Engineer: The target is a DUF7668 domain-containing protein: MLQKDDAEHSVPQPLRSTFRQIAEAFVVGDYQLREHPIDGVKPIGADTARWIAESISAYGDELSTLNEQTWERSVYRWMDGHWLALVDLTTRAEPVSDLALHLKLYECGDVEVYGVFVP

The starting antibody Fv, numbered sequentially along each chain, is: VH: EVQLVESGGGLVQPGRSLRLSCTASGFDFEYFDMSWVRQAPGKGLEWVAEIKIKTFNYHTEYAESVKGRFTISRDDSKSIVYLQMNSLRTEDTALYYCTRADRLSRDGISSGPVTITVWGKGTTVTVSS VL: DIQMTQSPSSVSASVGDRVTITCRASQSINRWLNWYQQKPGKAPKLLIYAAGNRQTGVPSRFSGSGSGTDFTLTISSLQPEDFASYFCQQAYSYPWTFGGGTKVEME

The predicted pose of the binder on its target:
């Protein structure tokens, strides 16, 4: 399913559902995924969750449900032992914002959120 | 095996020019931004320059200390990155590492965190009277 | 430019010791901080990226933490192969600046 080459690839359909669920948890303020655990997604530690909340707050617009347009430029890539993925979040004003969800994808199928950032 | 091999270092006088080359193998060179990092004798690390892939029009960035004097370029057909160093100064004396940056890009702007996962062994540049 | 202030500049330690190295950024860099290990005569090697993520193959005794301006690299139980220099690097904005380094030496 996931390619192990040096190119950037579009996020495949099965992962889009998982990434949507992560975004939905963040929309309701569950930055640790405690109240909304997601199958195959590692728990988010308190320090990482606080940083995610701060990044979202600093952006200055409310998160909303991922717009389907985000998949047009969202990507994953093999990074020598795992994949990284980048998914642009949707805000009230922006279907595809500069606020990006960063994920680490393991060969075992686990997904780890390691950050949200503004470039 | 992923490798970066630098060449072209040497002893030169201040004000002169030198061109470094870095030959890449073991990976698809055209998909990676490339950079140079230098280390003066007994000192820390200093990022010098970066060149992006063709998709981003080979955009370049430079440390302020070398801007206007150094030019980074690449030849994807040969898997080589170059550093043209003009108007050399004694403070440019260092071991120069060719490096490969691992990051995601999404709209022609390299916006993910940069990490340097592959380093060459370096080539020494000595600028002395 | 974002200045990275790293401390201590050197530390003498024994095998089994816990070693803590700090790095302070002159402005917030979120979590965009990498740690590298460099042994004498060798190129640096990536240990930690994005403040707390271990690179593949890095032993679990290495851990990183921090966000904003203050960051820490911890070696929980120093091994003989860990005597080396360690550098932080901010990956937030150009130019990608490094800390001055910390040399971990055998006592």
């Amino acid at each position: 399913m996931l390619q192990k080459d040096d190119a950037e690839h579009s996020v495949p359909q099965p992962l889009r559902s998982t990434f949507r669920q992560i975004a939905e948890a963040f929309v309701v303020g569950d930055y640790q995924l405690r109240e909304h655990p997601i199958d195959g997604v590692k728990p988010i530690g308190a320090d990482t969750a606080r940083w995610i909340a701060e990044s979202i707050s600093a952006y200055g617009d409310e998160l909303s449900t991922l717009n389907e347009q985000t998949w047009e430029r969202s990507v994953y890539r093999w990074m020598d032992g795992h994949w990284l993925a980048l998914v642009d979040l949707t805000t009230r004003a922006e279907p595809v914002s500069d606020l990006a969800l960063h994920l680490k994808l393991y060969e075992c199928g686990d997904v780890e959120v390691y950050g949200v950032f503004v470039p | 095996e992923v490798q970066l091999v630098e060449s072209g270092g040497g002893l030169v006088q201040p004000g002169r020019s030198l061109r470094l080359s870095c030959t890449a193998s073991g990976f698809d060179f055209e998909y990676f931004d490339m950079s140079w990092v230098r280390q003066a004798p007994g000192k820390g690390l200093e990022w010098v320059a970066e060149i992006k892939i063709k998709t981003f029009n080979y955009h370049t960035e430079y440390a302020e200390s070398v801007k206007g004097r150094f030019t980074i370029s690449r030849d994807d057909s040969k898997s080589i990155v170059y550093l043209q160093m003009n108007s050399l100064r004694t403070e440019d004396t260092a071991l120069y590492y060719c490096t490969r940056a691992d990051r995601l890009s999404r709209d022609g702007i390299s916006s993910g965190p940069v990490t340097i996962t592959v380093w060459g062994k370096g080539t020494t540049v000595t600028v002395s009277s | 430019d974002i200045q990275m202030t790293q401390s201590p500049s050197s530390v003498s330690a024994s095998v089994g010791d816990r070693v803590t190295i700090t790095c302070r950024a002159s402005q917030s860099i979120n979590r965009w901080l990498n740690w590298y290990q460099q042994k004498p005569g060798k190129a640096p090697k990536l240990l930690i990226y994005a403040a707390g993520n271990r690179q593949t193959g890095v032993p679990s005794r290495f851990s990183g933490s921090g966000s904003g301006t203050d960051f820490t690299l911890t070696i929980s139980s120093l091994q003989p192969e860990d005597f080396a220099s360690y550098f932080c690097q901010q990956a937030y904005s150009y130019p990608w600046t490094f800390g001055g380094g910390t040399k971990v030496e055998m006592e």

Analyst: All structures and binding outcomes here are computed rather than measured.

Engineer: Is binding enhanced by the heavy Y31->R mutant?

Analyst: No, predicted binding is greatly diminished. Heavy Y31, in CDR-H1, rests against target D6 and A7 and makes a backbone hydrogen bond to target R77. The mutant cannot be placed reliably, but losing the ring and bringing a positive charge near that arginine may both hurt.

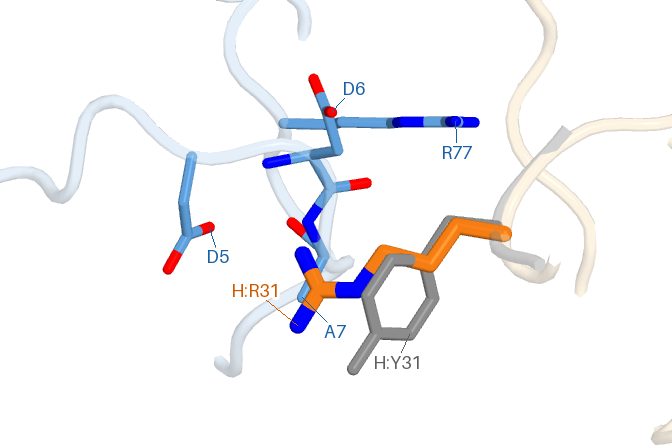
Heavy Y31->R is overlaid on the starting pose, with the old side chain gray, the new one orange, and target D6, A7 and R77 blue. Here and below, any dashes link polar atoms that lie close in one sampled model; the description keeps to bonds found in a majority of the models.

Engineer: Should I expect heavy L104->D to leave binding intact, or change it?

Analyst: Expect a large change for the worse. Heavy L104, in CDR-H3, nestles among target E8, R77, M79, L84, A85 and L86. No dependable pose emerges with aspartate, presumably because burying a charge in this largely nonpolar patch is costly.

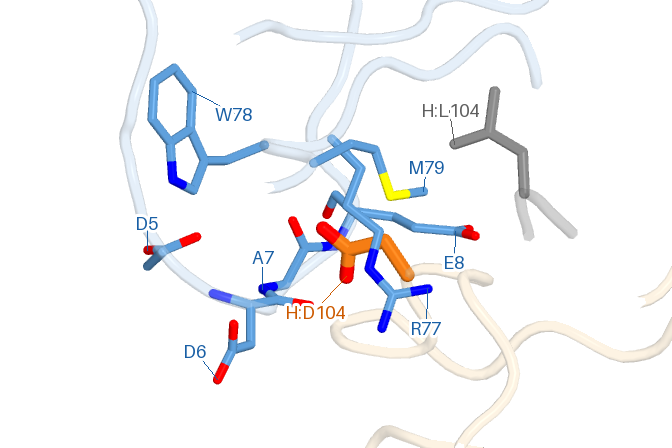
Heavy L104->D is overlaid on the starting pose near target E8, R77 and M79.

Engineer: Is heavy L104->K + light T56->H predicted to improve on the working design?

Analyst: No, it is a large step backward. Lysine puts the opposite charge into the same patch, while light T56, in CDR-L2, only grazes target D80, G81 and H82. Losing the leucine is the likelier cause, but the substitutions come together and the new contacts are uncertain.

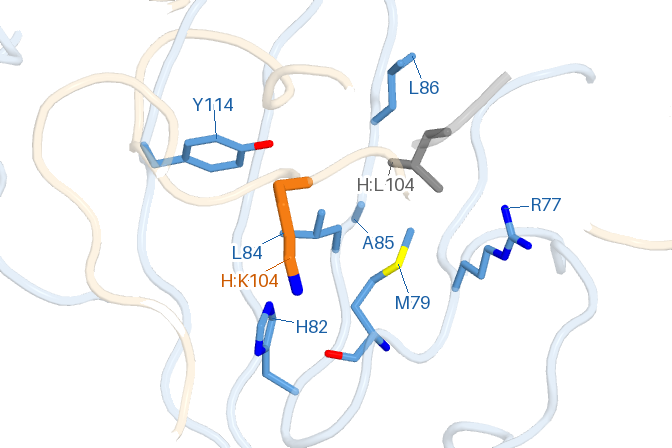
Heavy L104->K is overlaid on the starting pose near target M79, L84 and L86.

Engineer: True or false: light T56->S would outperform the working design.

Analyst: False, the two are predicted to tie. Serine drops threonine's methyl group and keeps no steady target contact, but there is little to lose here. Heavy L104 also loses contact with target R77, and heavy D107 its salt bridge to target R73, at no evident cost.

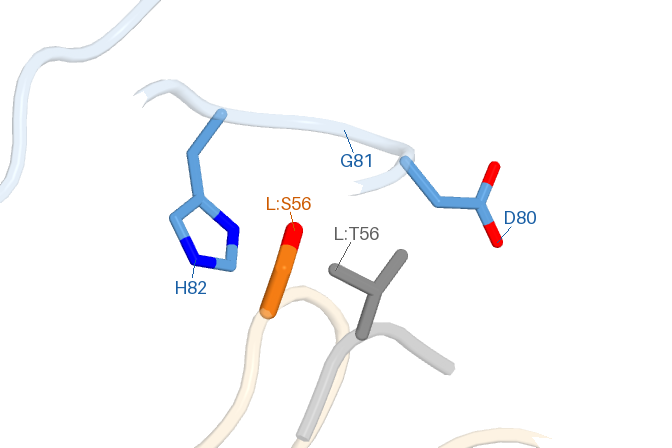
Light T56->S is shown with target D80, G81 and H82.

Engineer: Does heavy R103->D + heavy D107->W reduce affinity?

Analyst: Yes, predicted affinity falls sharply. In CDR-H3, heavy R103 makes a backbone hydrogen bond to target R77, and heavy D107 pairs with target R73. Reversing one charge and replacing another with a bulky ring may disturb the loop, though there is no trustworthy pose and neither substitution can be blamed alone.

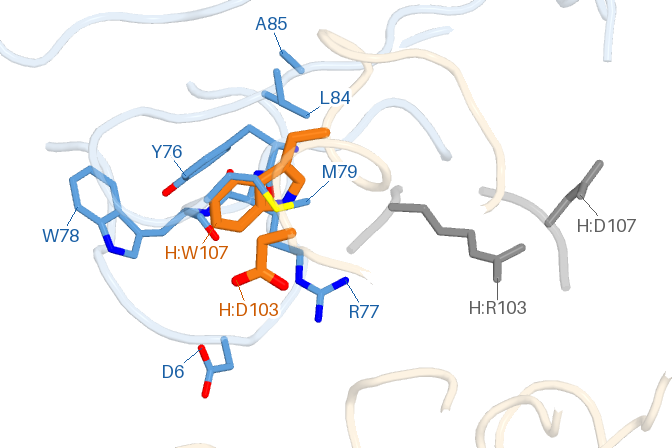
Heavy R103->D + heavy D107->W is overlaid on the starting pose near target Y76, R77 and M79.

Engineer: Is binding enhanced by heavy D102->N?

Analyst: Yes, predicted binding is greatly enhanced, and this becomes the working design. This CDR-H3 position still touches target M79, and asparagine adds a hydrogen bond to target D80, as does heavy T117. A neutral amide probably approaches that carboxylate more easily than another acid can. Elsewhere, heavy P113 shifts from target F117 to Y114, light R31 reaches target F117, and heavy D107 loses its salt bridge.

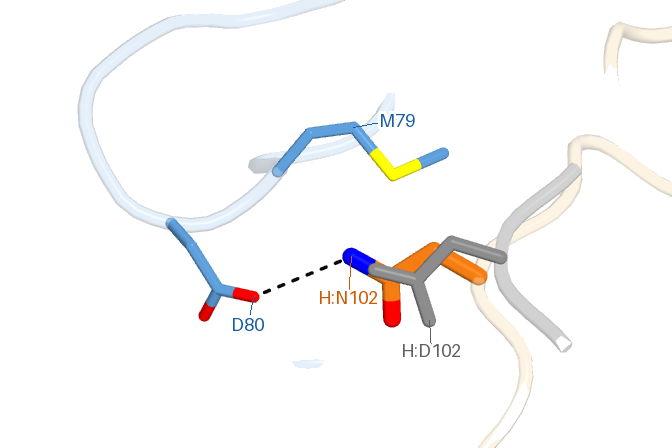
Heavy D102->N is shown with target M79 and D80.

Engineer: Should I expect heavy S111->A to leave binding intact, or change it?

Analyst: Expect it to stay intact. Both residues lie against target P119 from CDR-H3, so the hydroxyl seems dispensable. Heavy R106 trades contact with target V75 for R73. The working design keeps serine.

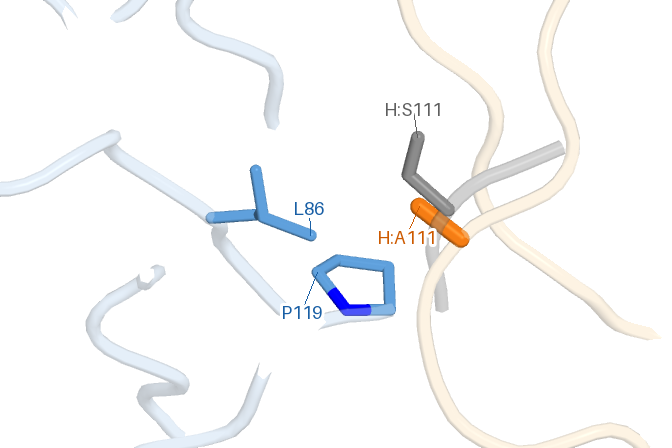
Heavy S111->A is shown with target L86 and P119.

Engineer: Is light A50->L predicted to be an improvement?

Analyst: No, a step backward. Either side chain meets target Y114 from CDR-L2, but with leucine, heavy P113 leaves that tyrosine, and heavy N102 and T117 lose their hydrogen bonds to target D80. The extra bulk may shift the binder, and new hydrogen bonds from light Y49 and T56 apparently do not compensate.

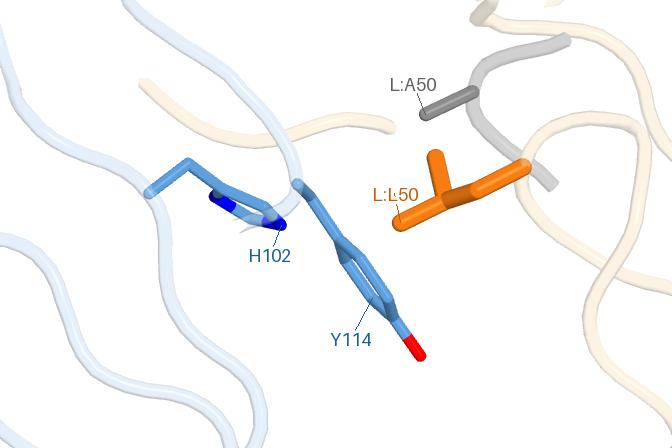
Light A50->L is shown with target H102 and Y114.

Engineer: True or false: light R31->T would outperform the working design.

Analyst: False, it is predicted to underperform. Light R31, in CDR-L1, spans target W51 and F117, whereas threonine reaches only W51. Arginine's length and flat, charged tip probably suit these rings. Heavy N102 and T117 again lose their bonds to target D80, so the cost may not be purely local.

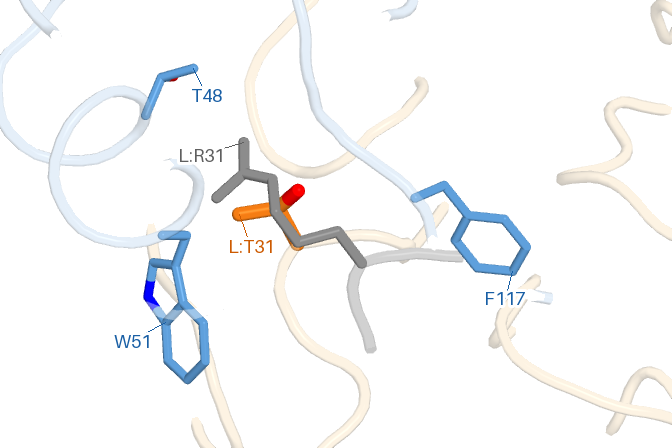
Light R31->T is shown with target W51 and F117.

Engineer: Does heavy P113->Q reduce affinity?

Analyst: Yes, modelled affinity decreases. The CDR-H3 proline sits against target Y114. Glutamine hydrogen-bonds to it instead, and heavy R106 loses contact with target L86. The new bond seems a poor exchange for proline's packing and the stiffness it may give the loop.

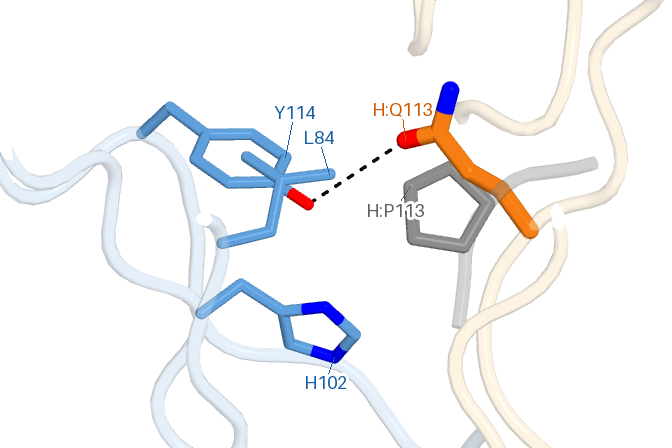
Heavy P113->Q is shown with target L84, H102 and Y114.

Engineer: Is binding enhanced by heavy L104->N?

Analyst: No, predicted binding is greatly diminished. In the working design, the leucine touches target V75, Y76, R77, M79, L84, A85 and L86, while the mutant has no reliable placement. Asparagine is neutral and close to leucine in size, which suggests that polarity is unwelcome here even without charge.

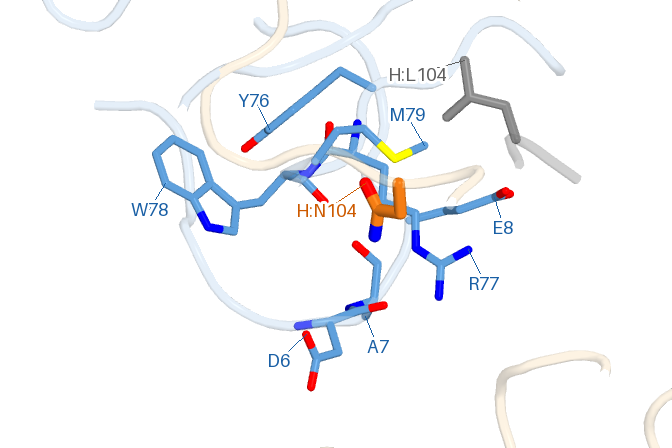
Heavy L104->N is overlaid on the working design's pose near target Y76, R77 and M79.

Engineer: Should I expect heavy N102->T + heavy R106->T to leave binding intact, or change it?

Analyst: Expect it to become far worse. Heavy N102 hydrogen-bonds to target D80, while heavy R106, also in CDR-H3, lies over target V75 and L86 and forms a salt bridge with D88. Threonine may be too short for either role, but the mutant's pose is uncertain and the two effects cannot be separated.

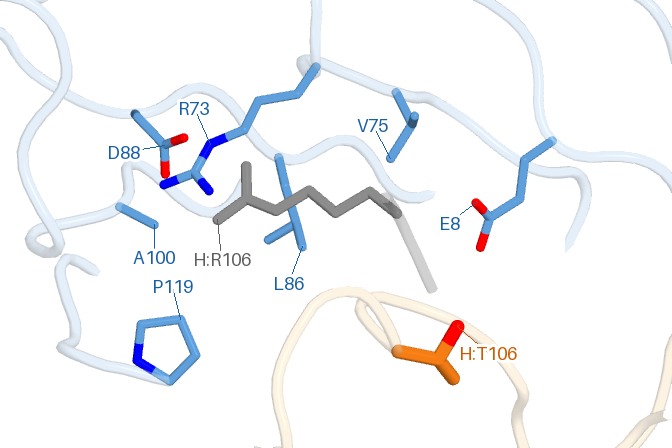
Heavy R106->T is overlaid on the working design's pose near target V75, L86 and D88.

Engineer: Is heavy L104->F + heavy S111->R predicted to improve on the working design?

Analyst: Yes, it is an improvement, and both substitutions carry forward. Phenylalanine keeps heavy 104 hydrophobic against target V75, Y76, L84 and L86. Heavy R111 gives up serine's contact with target P119 to lie along target L86, form a salt bridge with D88 and hydrogen-bond to the backbone of R73, despite their like charges. Heavy R106 moves off target L86 and bonds to target E8, S10 and S74, while heavy N102 loses its bond to target D80. Either substitution, or both, could account for the gain.

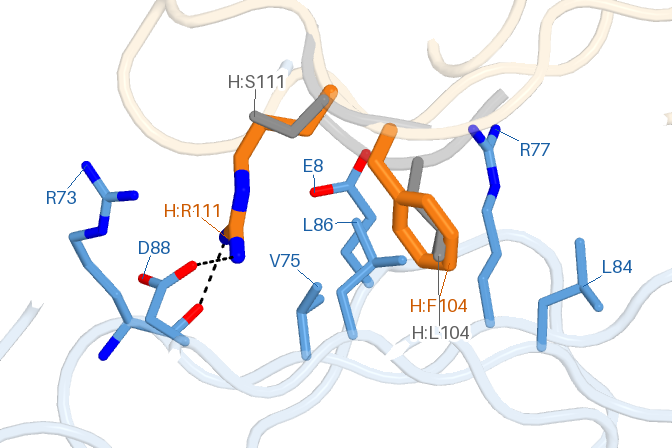
Heavy L104->F + heavy S111->R is shown with target R73, V75, L84, L86 and D88.

Engineer: True or false: light N53->Q would outperform the working design.

Analyst: True, it is predicted to outperform it, and the substitution is kept. Both amides touch target Y114 from CDR-L2, so the local contacts do not explain the gain. The longer side chain may adjust how the binder sits: heavy N102 and T117 bond to target D80 again and heavy F104 reaches target M79, although heavy S105 loses a hydrogen bond to target E8.

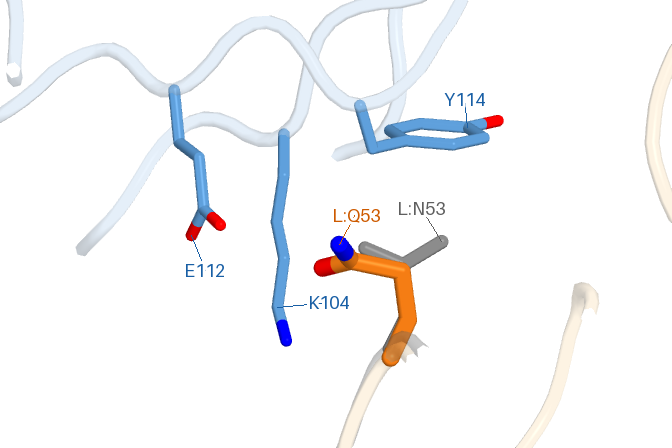
Light N53->Q is shown with target K104, E112 and Y114.

Engineer: Which design ranks highest overall?

Analyst: The one carrying heavy D102->N + heavy L104->F + heavy S111->R + light N53->Q. It is predicted to bind far better than the start, with a confidently modelled interface: VH: EVQLVESGGGLVQPGRSLRLSCTASGFDFEYFDMSWVRQAPGKGLEWVAEIKIKTFNYHTEYAESVKGRFTISRDDSKSIVYLQMNSLRTEDTALYYCTRANRFSRDGISRGPVTITVWGKGTTVTVSS VL: DIQMTQSPSSVSASVGDRVTITCRASQSINRWLNWYQQKPGKAPKLLIYAAGQRQTGVPSRFSGSGSGTDFTLTISSLQPEDFASYFCQQAYSYPWTFGGGTKVEME

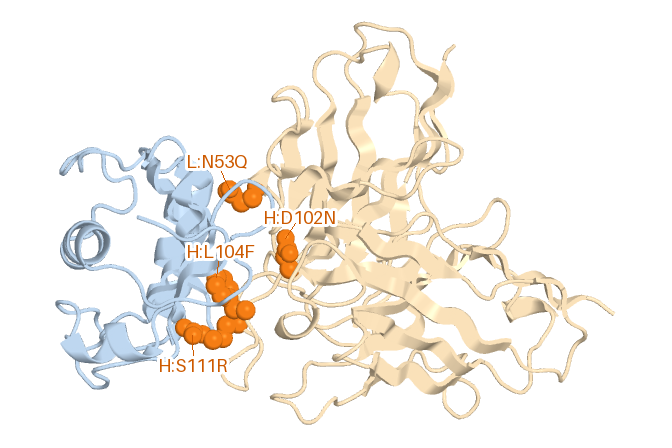
The whole final complex is shown with the target pale blue, the binder pale orange, and side chains that differ from the start as orange spheres.

Engineer: What does this target want from a binder?

Analyst: The predictions favor an interface centered on CDR-H3. Heavy 104 needs a large hydrophobic side chain against target V75, M79, L84 and L86. Heavy 102 does much better with a neutral amide than an acid beside target D80, and proline suits heavy 113 against target Y114. Arginine at heavy 111 pairs with target D88, though its benefit is seen only alongside heavy F104. In CDR-H1, aromatic heavy Y31 and F32 cover target D6.

On the light chain, the predictions favor a long arginine at 31 across target W51 and F117, with small alanine at 50 and glutamine at 53 against target Y114.

They disfavor charged or polar residues at heavy 104, arginine at heavy 31, added bulk at light 50, a shortened light 31, and trading the proline at heavy 113 for glutamine's hydrogen bond.